# Residue by Residue: A Minibinder on a Septum Formation-Related Domain Protein

The target is a septum formation-related domain-containing protein from Actinomycetes, and the patch to be covered poses a mixed chemical problem. Its center is a β-strand, Phe122 to Phe127, in which aromatic and aliphatic side chains alternate with threonine. Around it lie charged residues (Arg71, Asp138, Lys140), polar groups such as Asn101 and Tyr116, and loops that include Val53, Gln54 and Ala55. A binder must cover greasy surface without stranding the polar and charged groups beside it.

The complexes discussed here are computer models, and every statement about binding is a prediction from them, not a measurement.

Target sequence: MTRCARRRRGPAAALAALLVGTALSACSGSSDSASVSVFSVEPGQCFQAPSTVQAELSSLTRVPCSKPHTREAYANVGYAAPDGSSGGAYPGSDALTAFANGACAQRYAGYVGVDYLDSSLFFTFLFPSARSWQSDDDRKIICFVTTTGAKLTASVKGSKK

The starting minibinder has 71 residues. Its first strand pairs with the target strand, while a loop, a second strand and a C-terminal helix supply further contacts. This design is the first template. Each variant is compared with the current template, and replaces it only if predicted to be better.

Starting binder sequence: MIETINFSKAGGGYTLSITILPDEDGVRFDVLVDNTAREFSSLEEMLEYLREYFSEEDIEKIREVVEEFLQ

Backbone model:
Amino acid sequence: MTRCARRRRGPAAALAALLVGTALSACSGSSDSASVSVFSVEPGQCFQAPSTVQAELSSLTRVPCSKPHTREAYANVGYAAPDGSSGGAYPGSDALTAFANGACAQRYAGYVGVDYLDSSLFFTFLFPSARSWQSDDDRKIICFVTTTGAKLTASVKGSKK
Amino acid sequence: MIETINFSKAGGGYTLSITILPDEDGVRFDVLVDNTAREFSSLEEMLEYLREYFSEEDIEKIREVVEEFLQ
Repeated sequence: MTRCARRRRGPAAALAALLVGTALSACSGSSDSASVSVFSVEPGQCFQAPSTVQAELSSLTRVPCSKPHTREAYANVGYAAPDGSSGGAYPGSDALTAFANGACAQRYAGYVGVDYLDSSLFFTFLFPSARSWQSDDDRKIICFVTTTGAKLTASVKGSKK
Repeated sequence: MIETINFSKAGGGYTLSITILPDEDGVRFDVLVDNTAREFSSLEEMLEYLREYFSEEDIEKIREVVEEFLQ
């Protein structure tokens, strides 16, 4: 039973009210989408594009993969320095980008079903900013499939696209 | 977290990464071709630079993906 019922009541309203108390409620049908933390993203989840260009993302709008979307997560990877250290210092955008390019390209075919170079789709990734590295202990790379044009309306897992 | 777009499959042997960031009066394109970094404040200036590395067919693909991110 899915009702968005909530009412404030300073009751004495003579008319009642009564009838409408059990409201069909204006809970929007937007129950299909949700704002989620970037740190809760898991492979297989689909997302809308952010509504504005942002310096960094802390949340994404998750939608069912059957609804229009521009991103489908396919991998979560922990950053690893070349020497294997897990040092505390921020590695820098160049090091993180190089790691992410390799990690996401390497995992693409296992998800989509075709080598990245043969695919009609592209990938993006999220990587730690200096702020999230320091303040959120962020060490994640998150890989997404994206498109060049029309929005996707199905998962690309195994699609060989 | 910071989002970056990979275009390595768009062209012959170069790794291309584009990060689109807010700037004072619009957006900035931080572009990395292999190890060479450049910044542009205009989509058209970025694409003209990229024509040194990529075919017109690939430039059209790069434009389409980037314009999706600018929407």

## The first strand and the loop after it

The first variant is E3L/K9Y, with one mutation in strand 1 and one in the following loop. The predicted effect is strongly negative, so the template stays. In the template, binder Glu3 forms a salt bridge with target Arg71 and a hydrogen bond to Thr124, while binder Lys9 lies against Tyr116, Leu117 and Phe122 and hydrogen-bonds to the backbone of Ser119 and Leu121. The model finds no reliable placement for the new side chains. Both mutations remove a charge, which probably matters most opposite Arg71, but the pair cannot be separated.

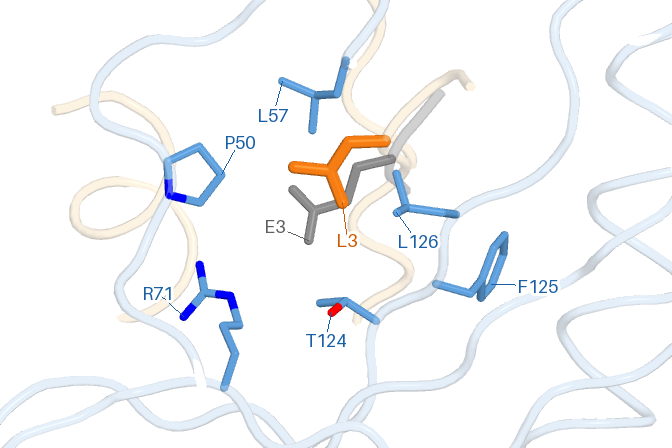
E3L, with the old side chain in gray, the new one in orange and target residues including Arg71, Thr124 and Leu126 in blue. Only one of the repeated predictions is pictured each time, with dashes for its possible hydrogen bonds; a bond that most other predictions lack is treated as absent in the text.

Next comes T4S/L21M, on strands 1 and 2. Predicted affinity increases, and both mutations enter the template. At position 4 the backbone pairing with target Phe125 is kept, and serine touches Phe127 as well as Phe125. Met21 stays against Ala55, as Leu21 did. The smaller serine may sit more easily between the two aromatic rings, though the variant doesn't show how much each mutation contributes.

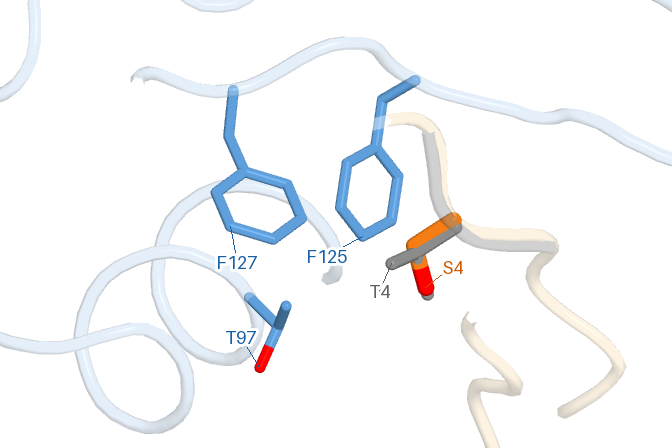
T4S beside target residues Thr97, Phe125 and Phe127.

M1E changes the first residue of strand 1. The modelled interaction gets much weaker, and the mutation is dropped. Met1 of the binder reaches a broad, largely greasy surface made by Val38, Phe39, Leu126, Phe127 and Ile142, along with Asp138 and Lys140, and its backbone hydrogen-bonds to Glu56 and Leu57. Glutamate has no dependable modelled position here. The likely reason is that a negative charge is a poor replacement for a flexible, nonpolar side chain on this surface.

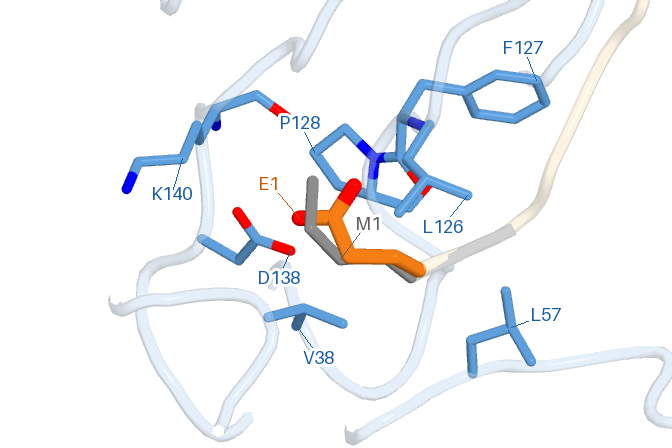
M1E near target residues Val38, Leu126, Phe127, Asp138 and Lys140.

## The C-terminal helix and the second strand

F69W swaps one aromatic residue for a larger one near the end of the binder's helix. Predicted affinity decreases sharply, so Phe69 remains. The phenylalanine rests on target Arg71 and Thr124; the tryptophan leaves both and only grazes Val53. Binder Val65, on the same helix, also loses its contact with Phe122. The extra bulk of tryptophan probably doesn't fit the space that phenylalanine fills.

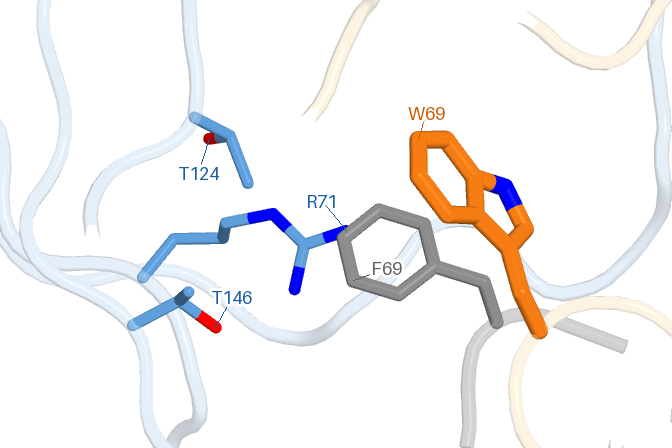
F69W beside target residues Arg71, Thr124 and Thr146.

P22G sits at the end of strand 2. The predicted effect is strongly negative, and the template keeps its proline. Pro22 covers target Gln54 and Ala55. Glycine gains a backbone-to-backbone hydrogen bond with Ala55 but has no side chain to offer, which may be the main cost. Other binder contacts disappear too: Lys9 with Leu117, Ser17 with Asn101 and Ile20 with Val53. A new one between Thr19 and Phe127 doesn't make up for them.

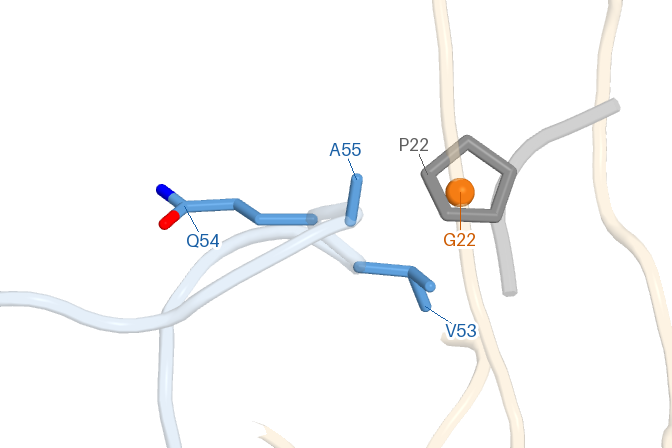
P22G next to target residues Val53, Gln54 and Ala55.

N6E/F69A joins a strand 1 mutation to one on the helix. The modelled interaction becomes far weaker, and neither mutation is kept. Binder Asn6 hydrogen-bonds to target Asn101 and Tyr116 and pairs through its backbone with Phe123, while Phe69 again covers Arg71 and Thr124. Neither replacement has a trustworthy modelled position. Glutamate brings a charge where a neutral amide was, and alanine gives up an aromatic ring; either change could be responsible.

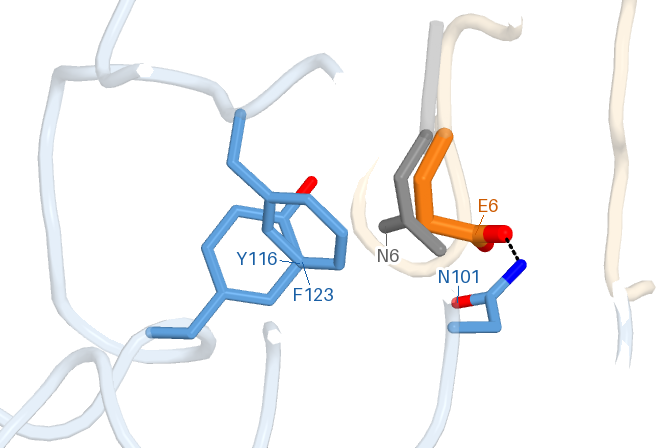
N6E beside target residues Asn101, Tyr116 and Phe123.

E68A removes a charged side chain from the helix. Predicted affinity stays about the same, so the template is left alone. Glu68 has only a marginal contact with target Thr70, and Ala68 has equally marginal ones with Thr148 and Gly149. A side chain that does so little at the interface can probably be shortened at little cost.

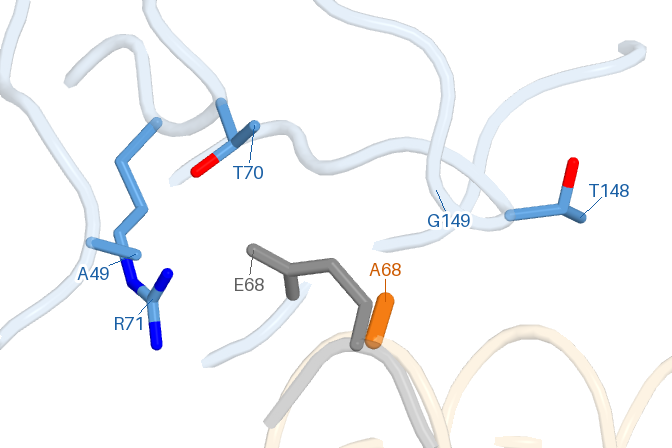
E68A near target residues Thr70, Thr148 and Gly149.

E64K/F69W reverses a charge on the helix and brings tryptophan back to position 69. The predicted effect is negative, though less severe than for F69W alone, and the template doesn't change. Position 64 makes only a slight contact with target Thr148, whether it is glutamate or lysine. Trp69 now stays against Thr124 but still loses Arg71. That again suggests a poor fit for the larger ring, while the contacts don't explain why this pair is less damaging.

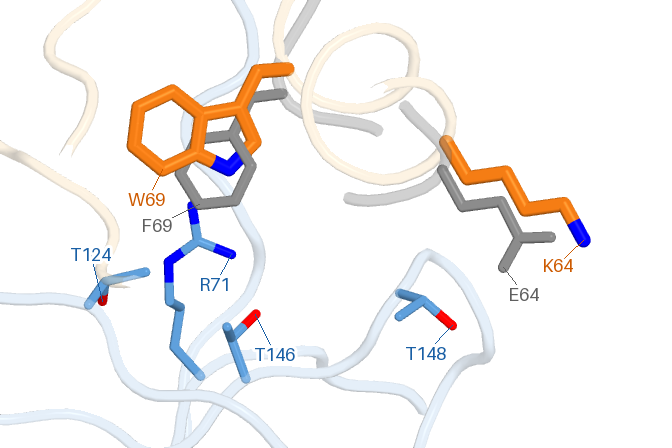
E64K/F69W beside target residues Arg71, Thr124 and Thr148.

V65E puts a charge in the middle of the helix's contact surface. The modelled interaction gets much weaker, and Val65 stays. Valine touches target Phe122 and Thr148; glutamate keeps Phe122 and loses Thr148. Farther away, binder Asn6 loses all its contacts with Tyr116, while Ser8 gains one with Tyr116 and Glu68 one with Thr148. A charged group is probably unwelcome against the aromatic face of Phe122.

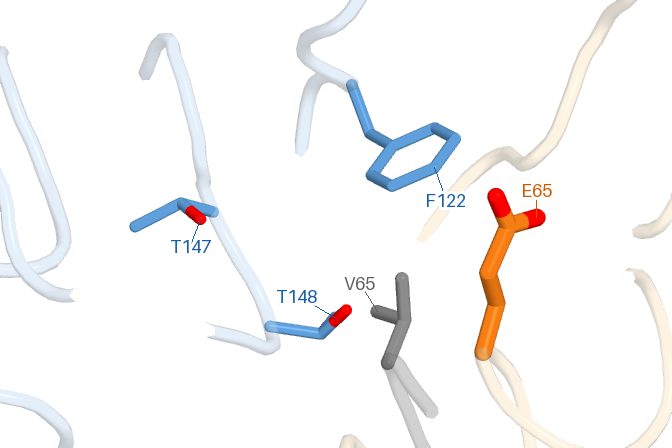
V65E near target residues Phe122, Thr147 and Thr148.

## The loop beside Phe122

A10L enlarges a small residue in the loop after strand 1. Predicted affinity increases, and leucine joins Ser4 and Met21 in the template. Ala10 has no lasting contact with the target, whereas Leu10 lies against Phe122. The simplest inference is that a larger nonpolar side chain covers greasy surface that alanine leaves open.

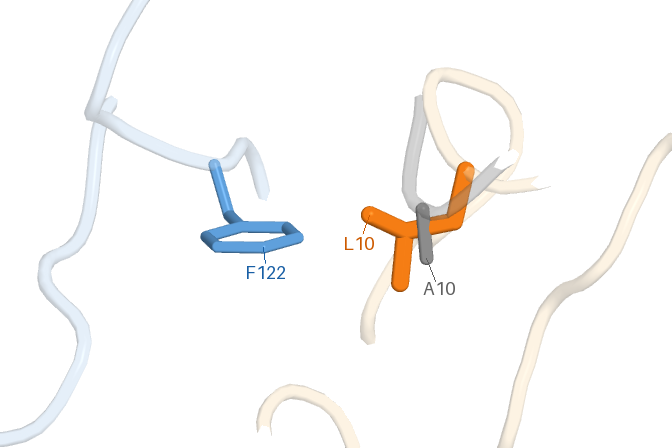
A10L beside target residue Phe122.

L10R then tests a long, charged side chain at the same position. The predicted effect is strongly negative, so Leu10 is retained. Arginine loses the contact with target Phe122 and finds no stable replacement. Binder Lys9 also lets go of Leu117, although Leu32 picks up a contact with Asp94. Length alone is evidently not enough here; the nonpolar character of leucine seems to matter.

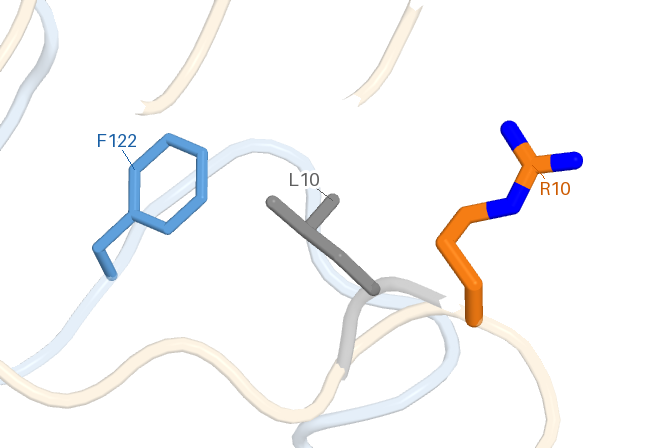
L10R beside target residue Phe122.

## Back along the first strand and the helix

I5N places a polar amide in the middle of strand 1. The modelled interaction gets weaker, and the template keeps isoleucine. Both residues touch target Thr124, so the contacts at position 5 don't explain the loss. The visible change is at binder Phe69, which moves off Arg71 and Thr124 and onto Val53. Replacing a nonpolar side chain with a polar one may disturb the surroundings, but that remains a guess.

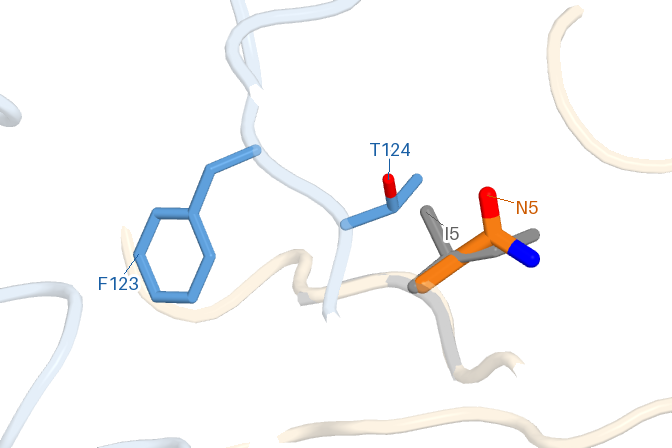
I5N next to target residues Phe123 and Thr124.

I20A/V65S trims one residue in strand 2 and one on the helix. Predicted affinity falls by a large margin, and both mutations are left out. Ala20 keeps only a trace of Ile20's contact with target Val53, while Ser65 holds Thr148 but loses Phe122. Contacts from binder Thr15 to Asn101, Glu68 to Gly149 and Phe69 to Arg71 vanish as well. Both positions lose nonpolar surface, a plausible cause, though their shares cannot be told apart.

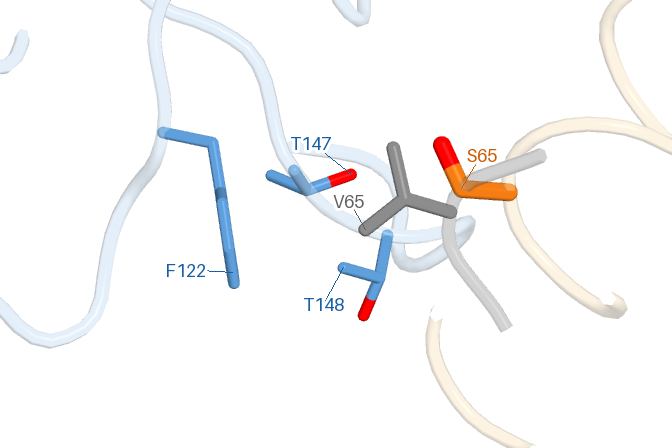
V65S near target residues Phe122, Thr147 and Thr148.

S4F returns to position 4 with a much larger residue. The predicted effect is strongly negative, and Ser4 stays. Serine pairs through its backbone with target Phe125 and touches both Phe125 and Phe127. With phenylalanine, the model has no dependable arrangement to show. The bulk of the ring is the likely problem, since only small residues have done well here.

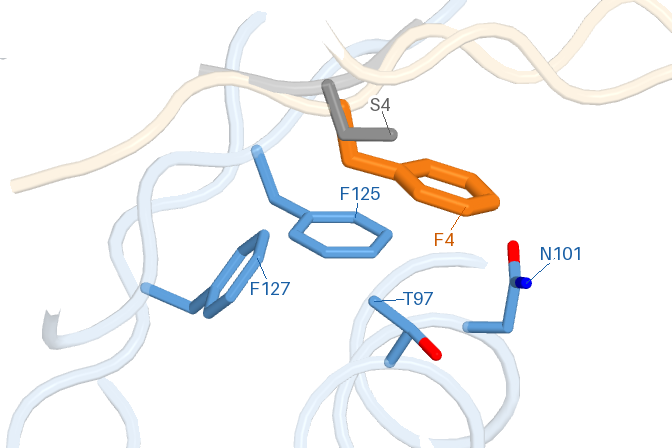
S4F beside target residues Thr97, Asn101, Phe125 and Phe127.

E3K/F69M reverses the charge at position 3 and replaces the ring at position 69. The modelled interaction gets far weaker, so neither mutation is carried forward. Lys3 hydrogen-bonds to the backbone of target Gln54 and touches Leu57 and Leu126, but the salt bridge with Arg71 is gone, as is the hydrogen bond to Thr124. Met69 keeps Thr124 and loses Arg71. Placing a positive charge near Arg71 is probably unfavorable, yet the methionine may share the blame.

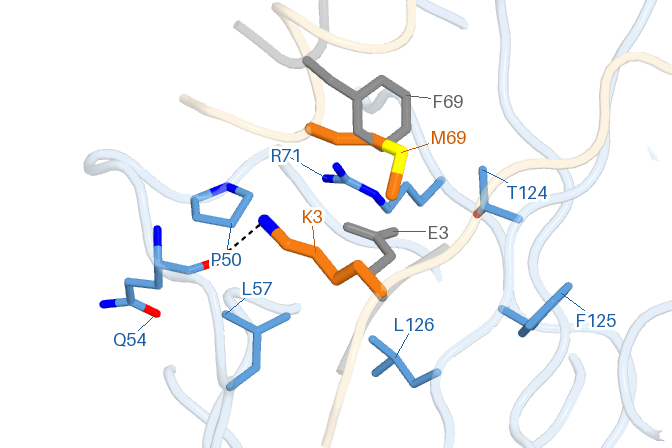
E3K/F69M near target residues Gln54, Leu57, Arg71, Thr124 and Leu126.

F7I replaces an aromatic residue where strand 1 runs into the loop. Predicted affinity decreases, and Phe7 is kept. Phenylalanine rests on target Phe122, while isoleucine makes only faint contact with Phe122 and Tyr116. Binder Leu10 also loses Phe122, and Glu3 loses Thr124. New contacts from Leu32 to Thr97 and Ala98, and from Glu68 to Thr148, don't compensate. The smaller, non-aromatic side chain probably covers Phe122 less well.

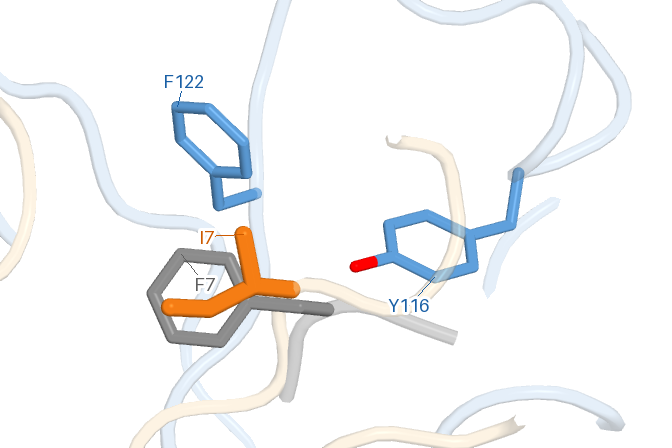
F7I beside target residues Tyr116 and Phe122.

L70I exchanges two nonpolar residues of similar size near the end of the helix. The predicted effect is close to neutral, and the template stands. Leu70 only brushes target Val53, whereas Ile70 rests on it more firmly. That extra contact brings no predicted gain, perhaps because the two side chains are so alike chemically.

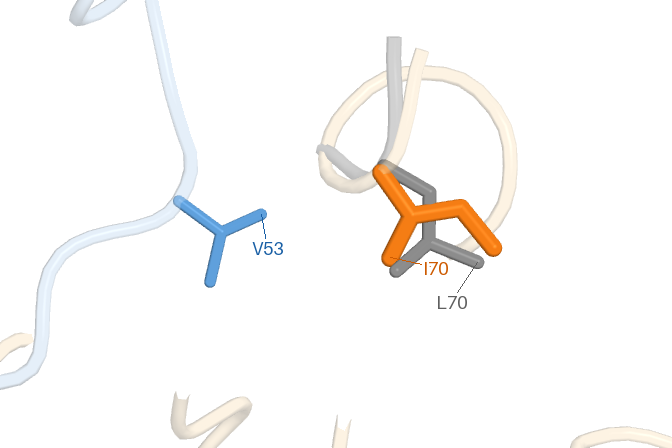
L70I beside target residue Val53.

## The whole interface

The best design overall is the template carrying T4S, L21M and A10L. Its predicted affinity is far higher than that of the starting binder, and its interface is modelled with confidence.

Final binder sequence: MIESINFSKLGGGYTLSITIMPDEDGVRFDVLVDNTAREFSSLEEMLEYLREYFSEEDIEKIREVVEEFLQ

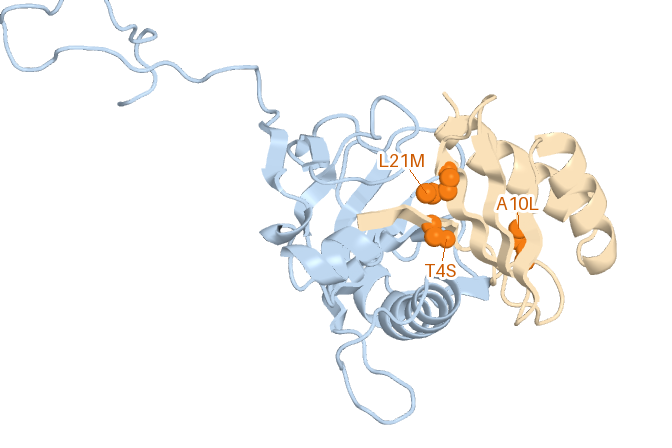
The whole final complex, with the target in pale blue, the binder in pale orange and the side chains that differ from the start shown as orange spheres.

## What this target wants from a binder

The predictions favor a first strand that pairs with the target's Phe123 to Phe127 strand and carries a different kind of side chain at each position. Position 1 calls for a flexible nonpolar residue such as methionine, not glutamate. Position 4 should be small: serine came in with L21M, so its own benefit is unproven, but phenylalanine alone is strongly unfavorable. Position 5 favors isoleucine over asparagine.

Glutamate at position 3, facing Arg71, and asparagine at position 6, near Asn101 and Tyr116, both look worth keeping. The evidence is less firm, because they were changed only alongside other residues. The same caution applies to Lys9 and Ile20.

Around Phe122, the predictions favor nonpolar cover: phenylalanine at position 7, leucine at position 10 and valine at position 65. Arginine at 10 and glutamate at 65 are both strongly unfavorable. Proline at position 22 is much preferred to glycine beside Gln54 and Ala55.

Position 69 favors phenylalanine over tryptophan, and the variants with alanine or methionine there also did poorly, though each carried a second mutation. Positions 68 and 70 tolerate the single changes tried, so they look like freer places to vary. Above all, the predictions advise against putting charge on the greasy surface, bulk at position 4, or a lysine opposite Arg71, with some doubt about the last because it was tested only in a pair.